# Substitutions in a nanobody against a Sphingomonadaceae nucleotidyltransferase

The most distinctive residue of this site on a Sphingomonadaceae nucleotidyltransferase is a helical glutamate that takes hydrogen bonds from two different loops of the starting nanobody. All structures and outcomes here come from a model's assessment of the predicted interface, with nothing measured at the bench.

Target: MTQAAPARWRQRLAHYDKAVALLEEAFALGGTRPLSELEKAGLVQRFEIAWELGWKLMADYLLAEGSPPETVTSASVIRSAFAAGIIADGDAWMAASKLRHQLSHTHDVTVRDAELAAIEATHLRTLEAFRDAMIERGG

Starting nanobody: EVQLVESGGGLVQPGGSLTLSCAASGFTISDYNMAWYRQAPGKKRELVAFILRTGYAYYMDSVKGRFTISRDNAKNSVYLQMNSLRAEDTAVYYCAAGPIMEPPDSWGQGTLVTVSS

Numbering runs sequentially along each chain, without an antibody scheme, making that glutamate Glu120. The site spans two helical stretches of the target, roughly Ala21 to Thr32 and Leu116 to Glu128, plus Leu43 and the loop from Arg33 to Leu35. Each mutant is compared with the parent, meaning the best design so far.

## M101Y

M101Y makes the nanobody less likely to bind, by the model. In CDR3, Met101 rests against target Phe27 and Ala117 while its backbone hydrogen bonds to Glu120. The mutant cannot be placed reliably, so its contacts are unknown, but a rigid ring may fit poorly where a flexible chain lies.

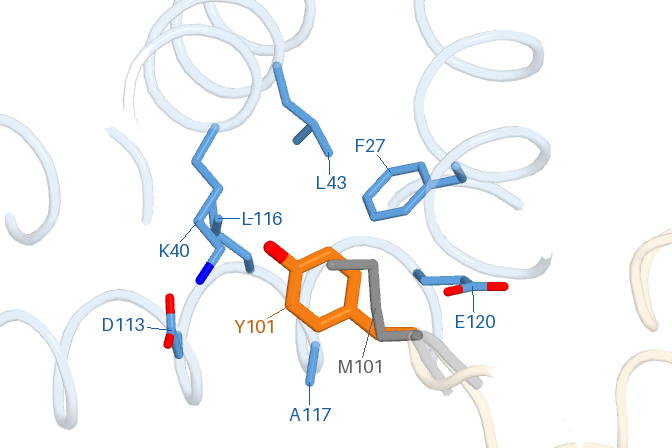
M101Y, with the old side chain gray, the new one orange, and target residues including Phe27, Ala117 and Glu120 blue. Each close-up shows one of several predicted models, with close polar atoms joined by dashes; the text goes by what most predictions agree on, which may be fewer bonds.

## Y56K

With Y56K, the model rates binding far less likely. Tyr56 in CDR2 lies across target Glu24, Glu25 and Ala28. Lysine might seem a natural partner for two glutamates, yet no dependable complex emerges. In this parent, the added charge perhaps fails to make up for the ring's broad contact.

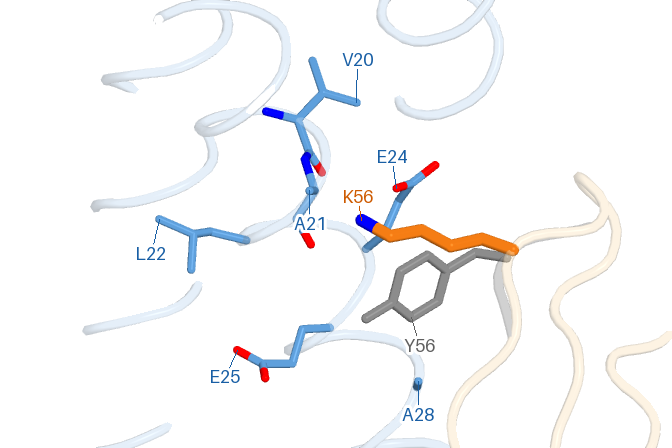
Y56K laid onto the parent's pose, near target Glu24, Glu25 and Ala28.

## E102G

The E102G mutant is about as likely to bind as the parent, by the model. Glu102 in CDR3 only grazes target Gly30 and Gly31, and glycine does the same, suggesting that the acidic side chain contributes little. The parent stays as it is.

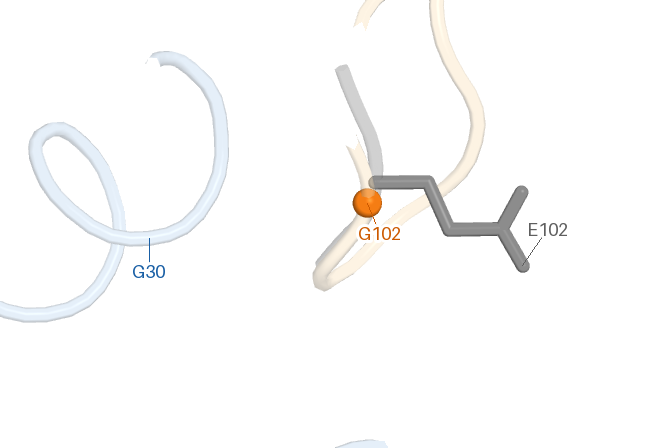
E102G beside target Gly30.

## N33K

N33K leaves the nanobody far less likely to bind in the prediction. Asn33 in CDR1 hydrogen bonds to target Glu120. Lysine could in principle form a salt bridge there, but the mutant has no trustworthy pose. A short amide probably suits the spacing better than a long, charged chain.

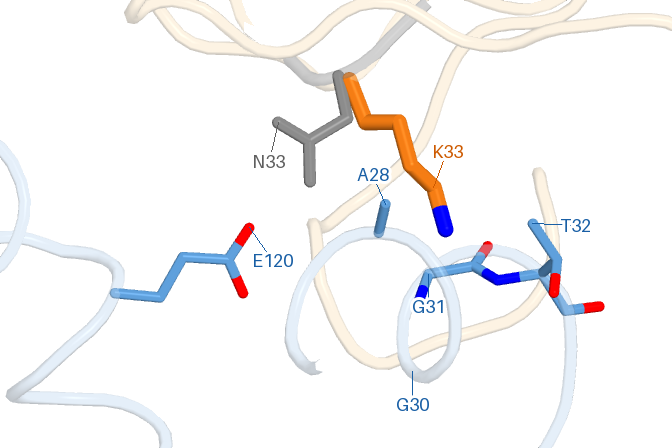
N33K overlaid on the parent's pose, with target Ala28, Gly31, Thr32 and Glu120.

## R53L, Y56R, M101L and E102G

Combining R53L, Y56R, M101L and E102G makes binding far less likely, by the model. In the parent, Arg53 hydrogen bonds to the backbone of target Ala121, Tyr56 and Met101 supply packing, and Glu102 makes little contact. The mutant's placement is uncertain. Changing two packing residues at once may be costly, but no single substitution can be blamed.

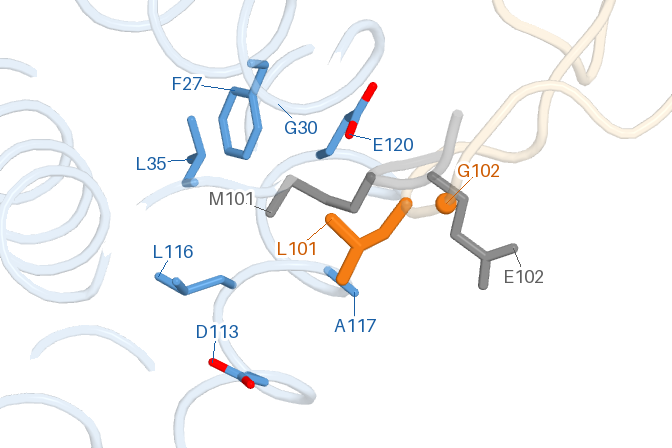
M101L and E102G laid onto the parent's pose, near target Phe27, Gly30, Ala117 and Glu120.

## M101L

On its own, M101L gives a nanobody that the model finds less likely to bind. No reliable pose shows whether leucine keeps the contacts with target Phe27 and Ala117. With tyrosine also falling short, hydrophobicity alone seems insufficient, and methionine's slender, unbranched shape may be what matters.

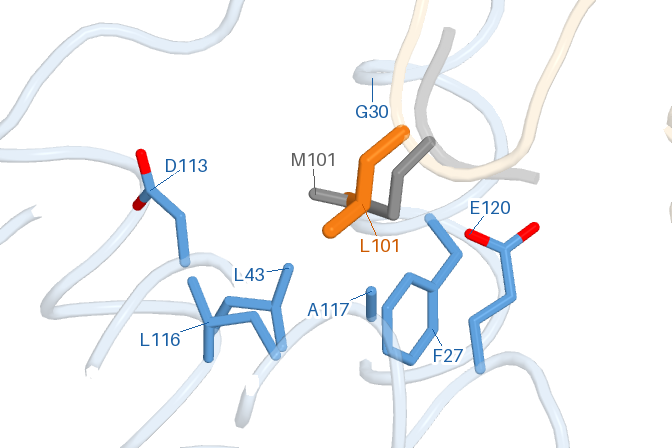
M101L among target Phe27, Leu43, Leu116 and Ala117.

## R53Q, Y56K, I100P and E102G

Together, R53Q, Y56K, I100P and E102G make the nanobody far more likely to bind, by the model, and all four pass into the new parent. Gln53 keeps the hydrogen bond to the backbone of target Ala121 and now also packs against that residue. Pro100 retains isoleucine's contacts with target Glu120 and Ala121 and adds Ala117. Lys56 touches only target Glu24, while Gly102 still skims target Gly30 and Gly31.

Elsewhere, binder Thr54 gains contact with target Leu124, and binder Tyr58 gains hydrogen bonds to the backbone of target Glu24 and Glu25. Proline may stiffen CDR3 and help the whole face settle, though its effect is not isolated. Y56K, so damaging alone, is accommodated here, which suggests that its effect depends on the surrounding sequence.

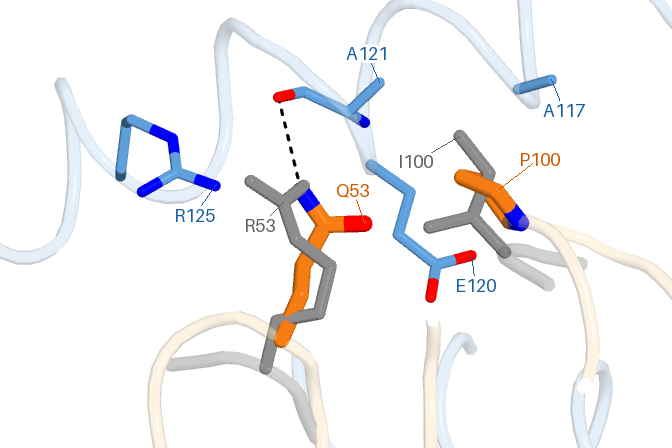
I100P and R53Q with target Ala117, Glu120, Ala121 and Arg125.

## N33Q, P100L, M101D and G102R

The mutant carrying N33Q, P100L, M101D and G102R is predicted to be far less likely to bind. In the current parent, Met101 sits among target Phe27, Leu35, Leu43, Leu116 and Ala117, a hydrophobic cluster where burying aspartate should be expensive. The other substitutions lengthen the amide that meets target Glu120, remove proline's constraint and add a bulky charge at the edge. With no dependable pose, their shares cannot be separated.

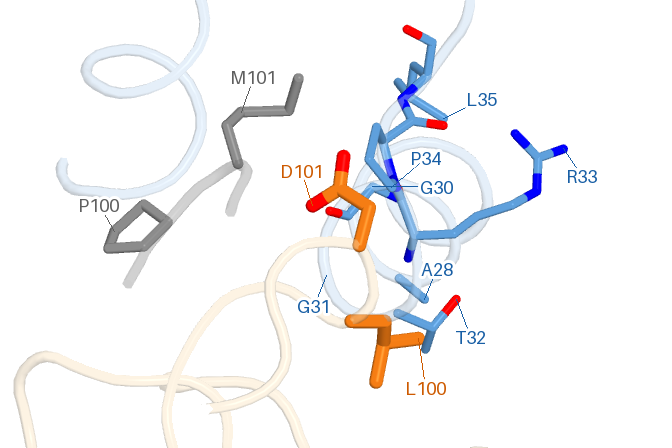
M101D and P100L overlaid on the parent's pose, with target Ala28 and Gly30 through Leu35.

## N33K, L52I, Y58H and G102T

By the model, binding is far less likely with N33K, L52I, Y58H and G102T. The parent's Leu52 lies against target Glu24 and Phe27, and its Tyr58 reaches the target backbone at Glu24 and Glu25. Isoleucine branches earlier and histidine is shorter, so either could disturb those contacts, but the mutant cannot be placed with confidence. N33K is already harmful alone in the starting design, so little can be concluded about the other three.

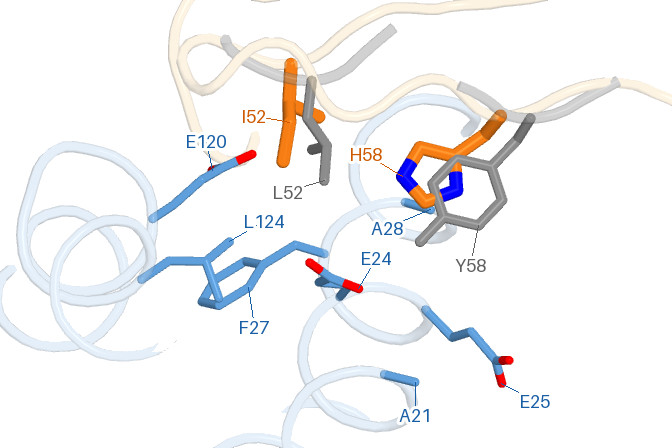
Y58H and L52I near target Glu24, Glu25, Phe27 and Ala28.

## T54K

T54K produces a mutant far less likely to bind, according to the model. Thr54 in CDR2 nestles against target Leu124, Arg125 and Glu128 and hydrogen bonds to Glu128. The lysine version has no convincing pose. Its long chain presumably cannot reproduce the close fit of a small hydroxyl residue, even with a glutamate nearby.

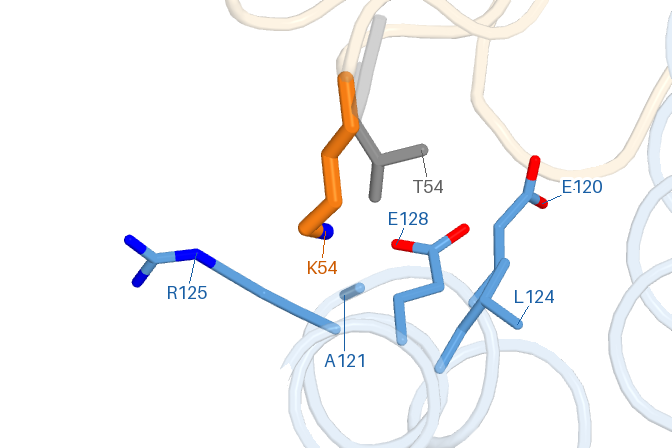
T54K facing target Leu124, Arg125 and Glu128.

## G102S

G102S makes binding more likely, by the model, and is carried forward. Where glycine only brushes the target, Ser102 forms a backbone-to-backbone hydrogen bond with target Gly30. Next door, binder Pro103 gains packing against target Thr32, Arg33 and Pro34. Since the new bond does not use the hydroxyl, serine may act by favoring a loop shape that brings this stretch of CDR3 onto the surface.

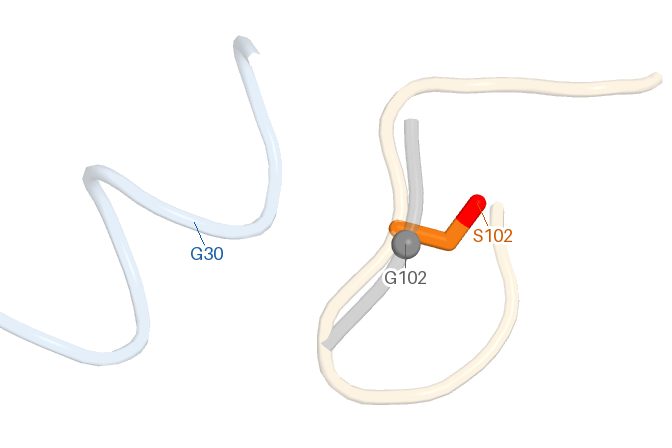
G102S next to target Gly30.

## Q53L

With Q53L, the nanobody is more likely to bind in the prediction, and this mutant becomes the parent. Gln53 by now makes only glancing contact with target Glu120 and Ala121, whereas leucine packs against both. A nonpolar side chain plausibly suits the alanine methyl and the aliphatic part of the glutamate. Leucine also appears here in the earlier mutant with Y56R, M101L and E102G, a reminder that a group's result says little about each member.

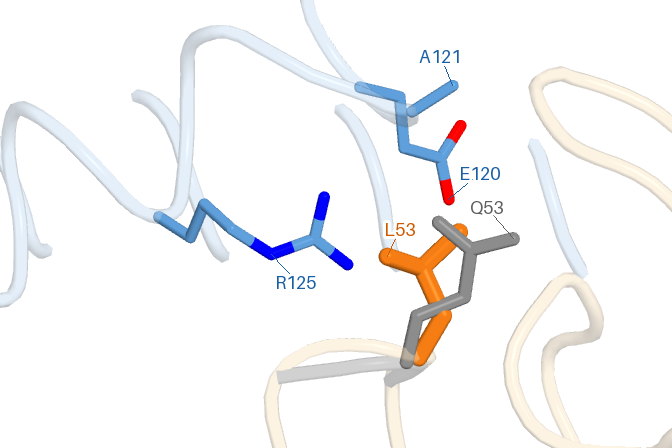
Q53L with target Glu120, Ala121 and Arg125.

## N33F

The model judges the N33F mutant far less likely to bind. Phenylalanine adds bulk and cannot replace asparagine's side-chain hydrogen bonding, so the link to target Glu120 is probably lost, although no reliable pose confirms it. Taken with N33K, this points to a need for a small polar residue.

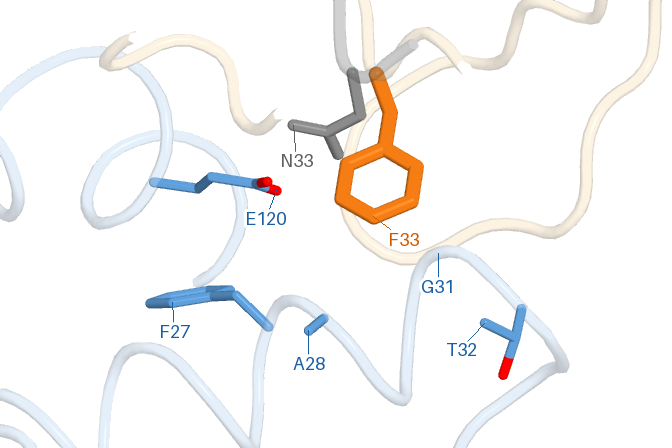
N33F with target Phe27, Gly31, Thr32 and Glu120.

## L52I, L53V, P103D and P104L

Introducing L52I, L53V, P103D and P104L leaves binding far less likely, by the model. Both CDR2 leucines become beta-branched residues, which may fit less well against target Glu24, Phe27, Glu120 and Ala121. CDR3 loses Pro103, which lies along target Thr32 to Pro34, and Pro104, which hardly reaches target Gly31 but may shape the loop. The predicted complex is too uncertain to say which loss matters most.

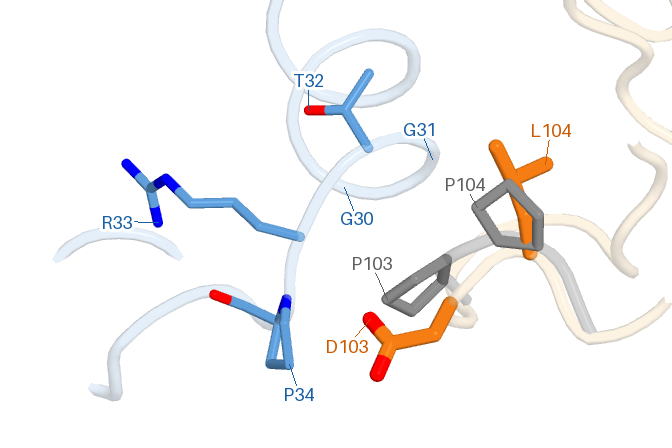
P103D and P104L laid onto the parent's pose, beside target Gly30 through Pro34.

## T54R

T54R makes the nanobody far less likely to bind, as modelled. Arg54 still touches target Arg125 and Glu128, reaches Ala129 and forms a salt bridge with Asp132. However, it gives up threonine's hydrogen bond to target Glu128 and contact with Leu124, and brings its positive charge near target Arg131. Binder Leu53 also loses its packing with target Glu120, as does binder Tyr58 with target Glu24. As with lysine, length seems the likely problem, and one salt bridge does not compensate.

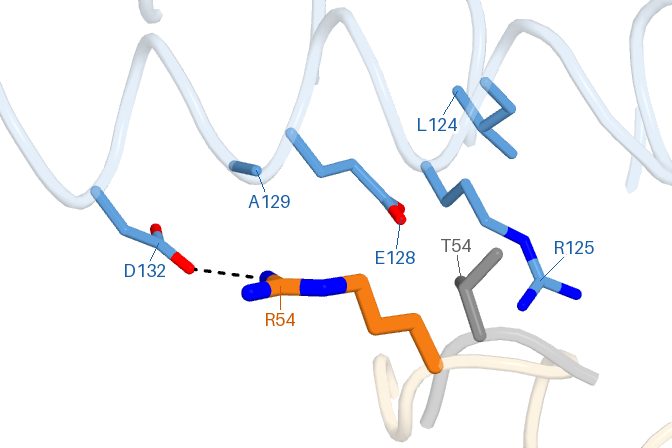
T54R among target Leu124, Arg125, Glu128, Ala129 and Asp132.

## Y58D

After Y58D, the nanobody is less likely to bind, by the model. Binder Tyr58 hydrogen bonds to the backbone of target Glu24 and Glu25 and lies against both, as well as Ala28. Aspartate keeps no consistent contact. It is probably too short, and its charge is a poor match for this acidic patch.

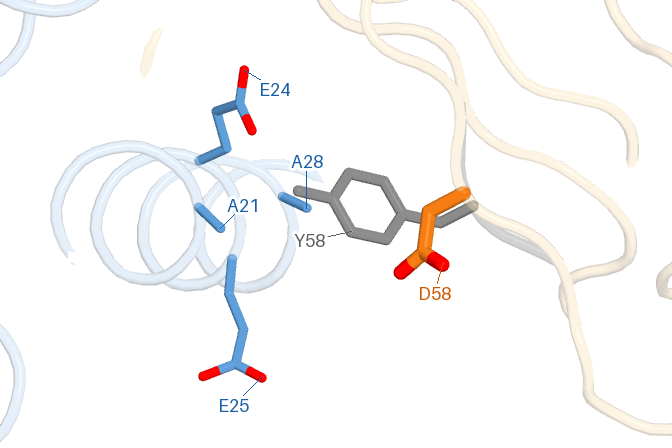
Y58D near target Ala21, Glu24, Glu25 and Ala28.

## The design with R53L, Y56K, I100P and E102S

The highest-ranked design differs from the start by R53L, Y56K, I100P and E102S. By the model, it is far more likely to bind than the starting nanobody, and its interface is predicted with confidence.

Final nanobody: EVQLVESGGGLVQPGGSLTLSCAASGFTISDYNMAWYRQAPGKKRELVAFILLTGKAYYMDSVKGRFTISRDNAKNSVYLQMNSLRAEDTAVYYCAAGPPMSPPDSWGQGTLVTVSS

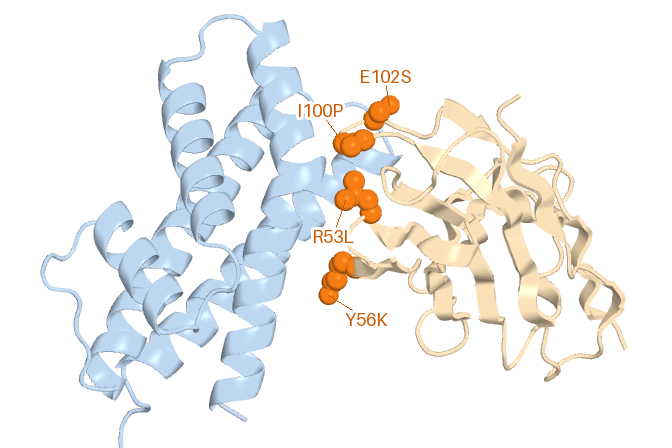
The whole final complex, with the target pale blue, the binder pale orange and side chains that differ from the start as orange spheres.

## What the predictions favor against this target

The predictions favor a binder that holds target Glu120 through a short amide at position 33 and the backbone of position 101, with methionine's flexible side chain reaching the hydrophobic cluster around target Phe27. In the rest of CDR3, the preferred arrangement has serine at 102 bonding through its backbone to target Gly30, with prolines at 100 and 103 lying against the surface, though neither proline is tested alone.

In CDR2, the model prefers leucine to glutamine at 53, compact threonine at 54 for target Glu128, and tyrosine at 58 for the target backbone at Glu24 and Glu25. Binder Phe50 and Leu52 supply further hydrophobic packing, while Lys56 is supported only alongside its accompanying substitutions.

The predictions argue against lysine or phenylalanine at binder position 33, long cationic residues at 54, aspartate at 58, and leucine or tyrosine at 101. Although the site is rich in glutamates, every single substitution to lysine or arginine tried here makes predicted binding far less likely, so close fit and well-placed hydrogen bonds look like better guides than opposite charge.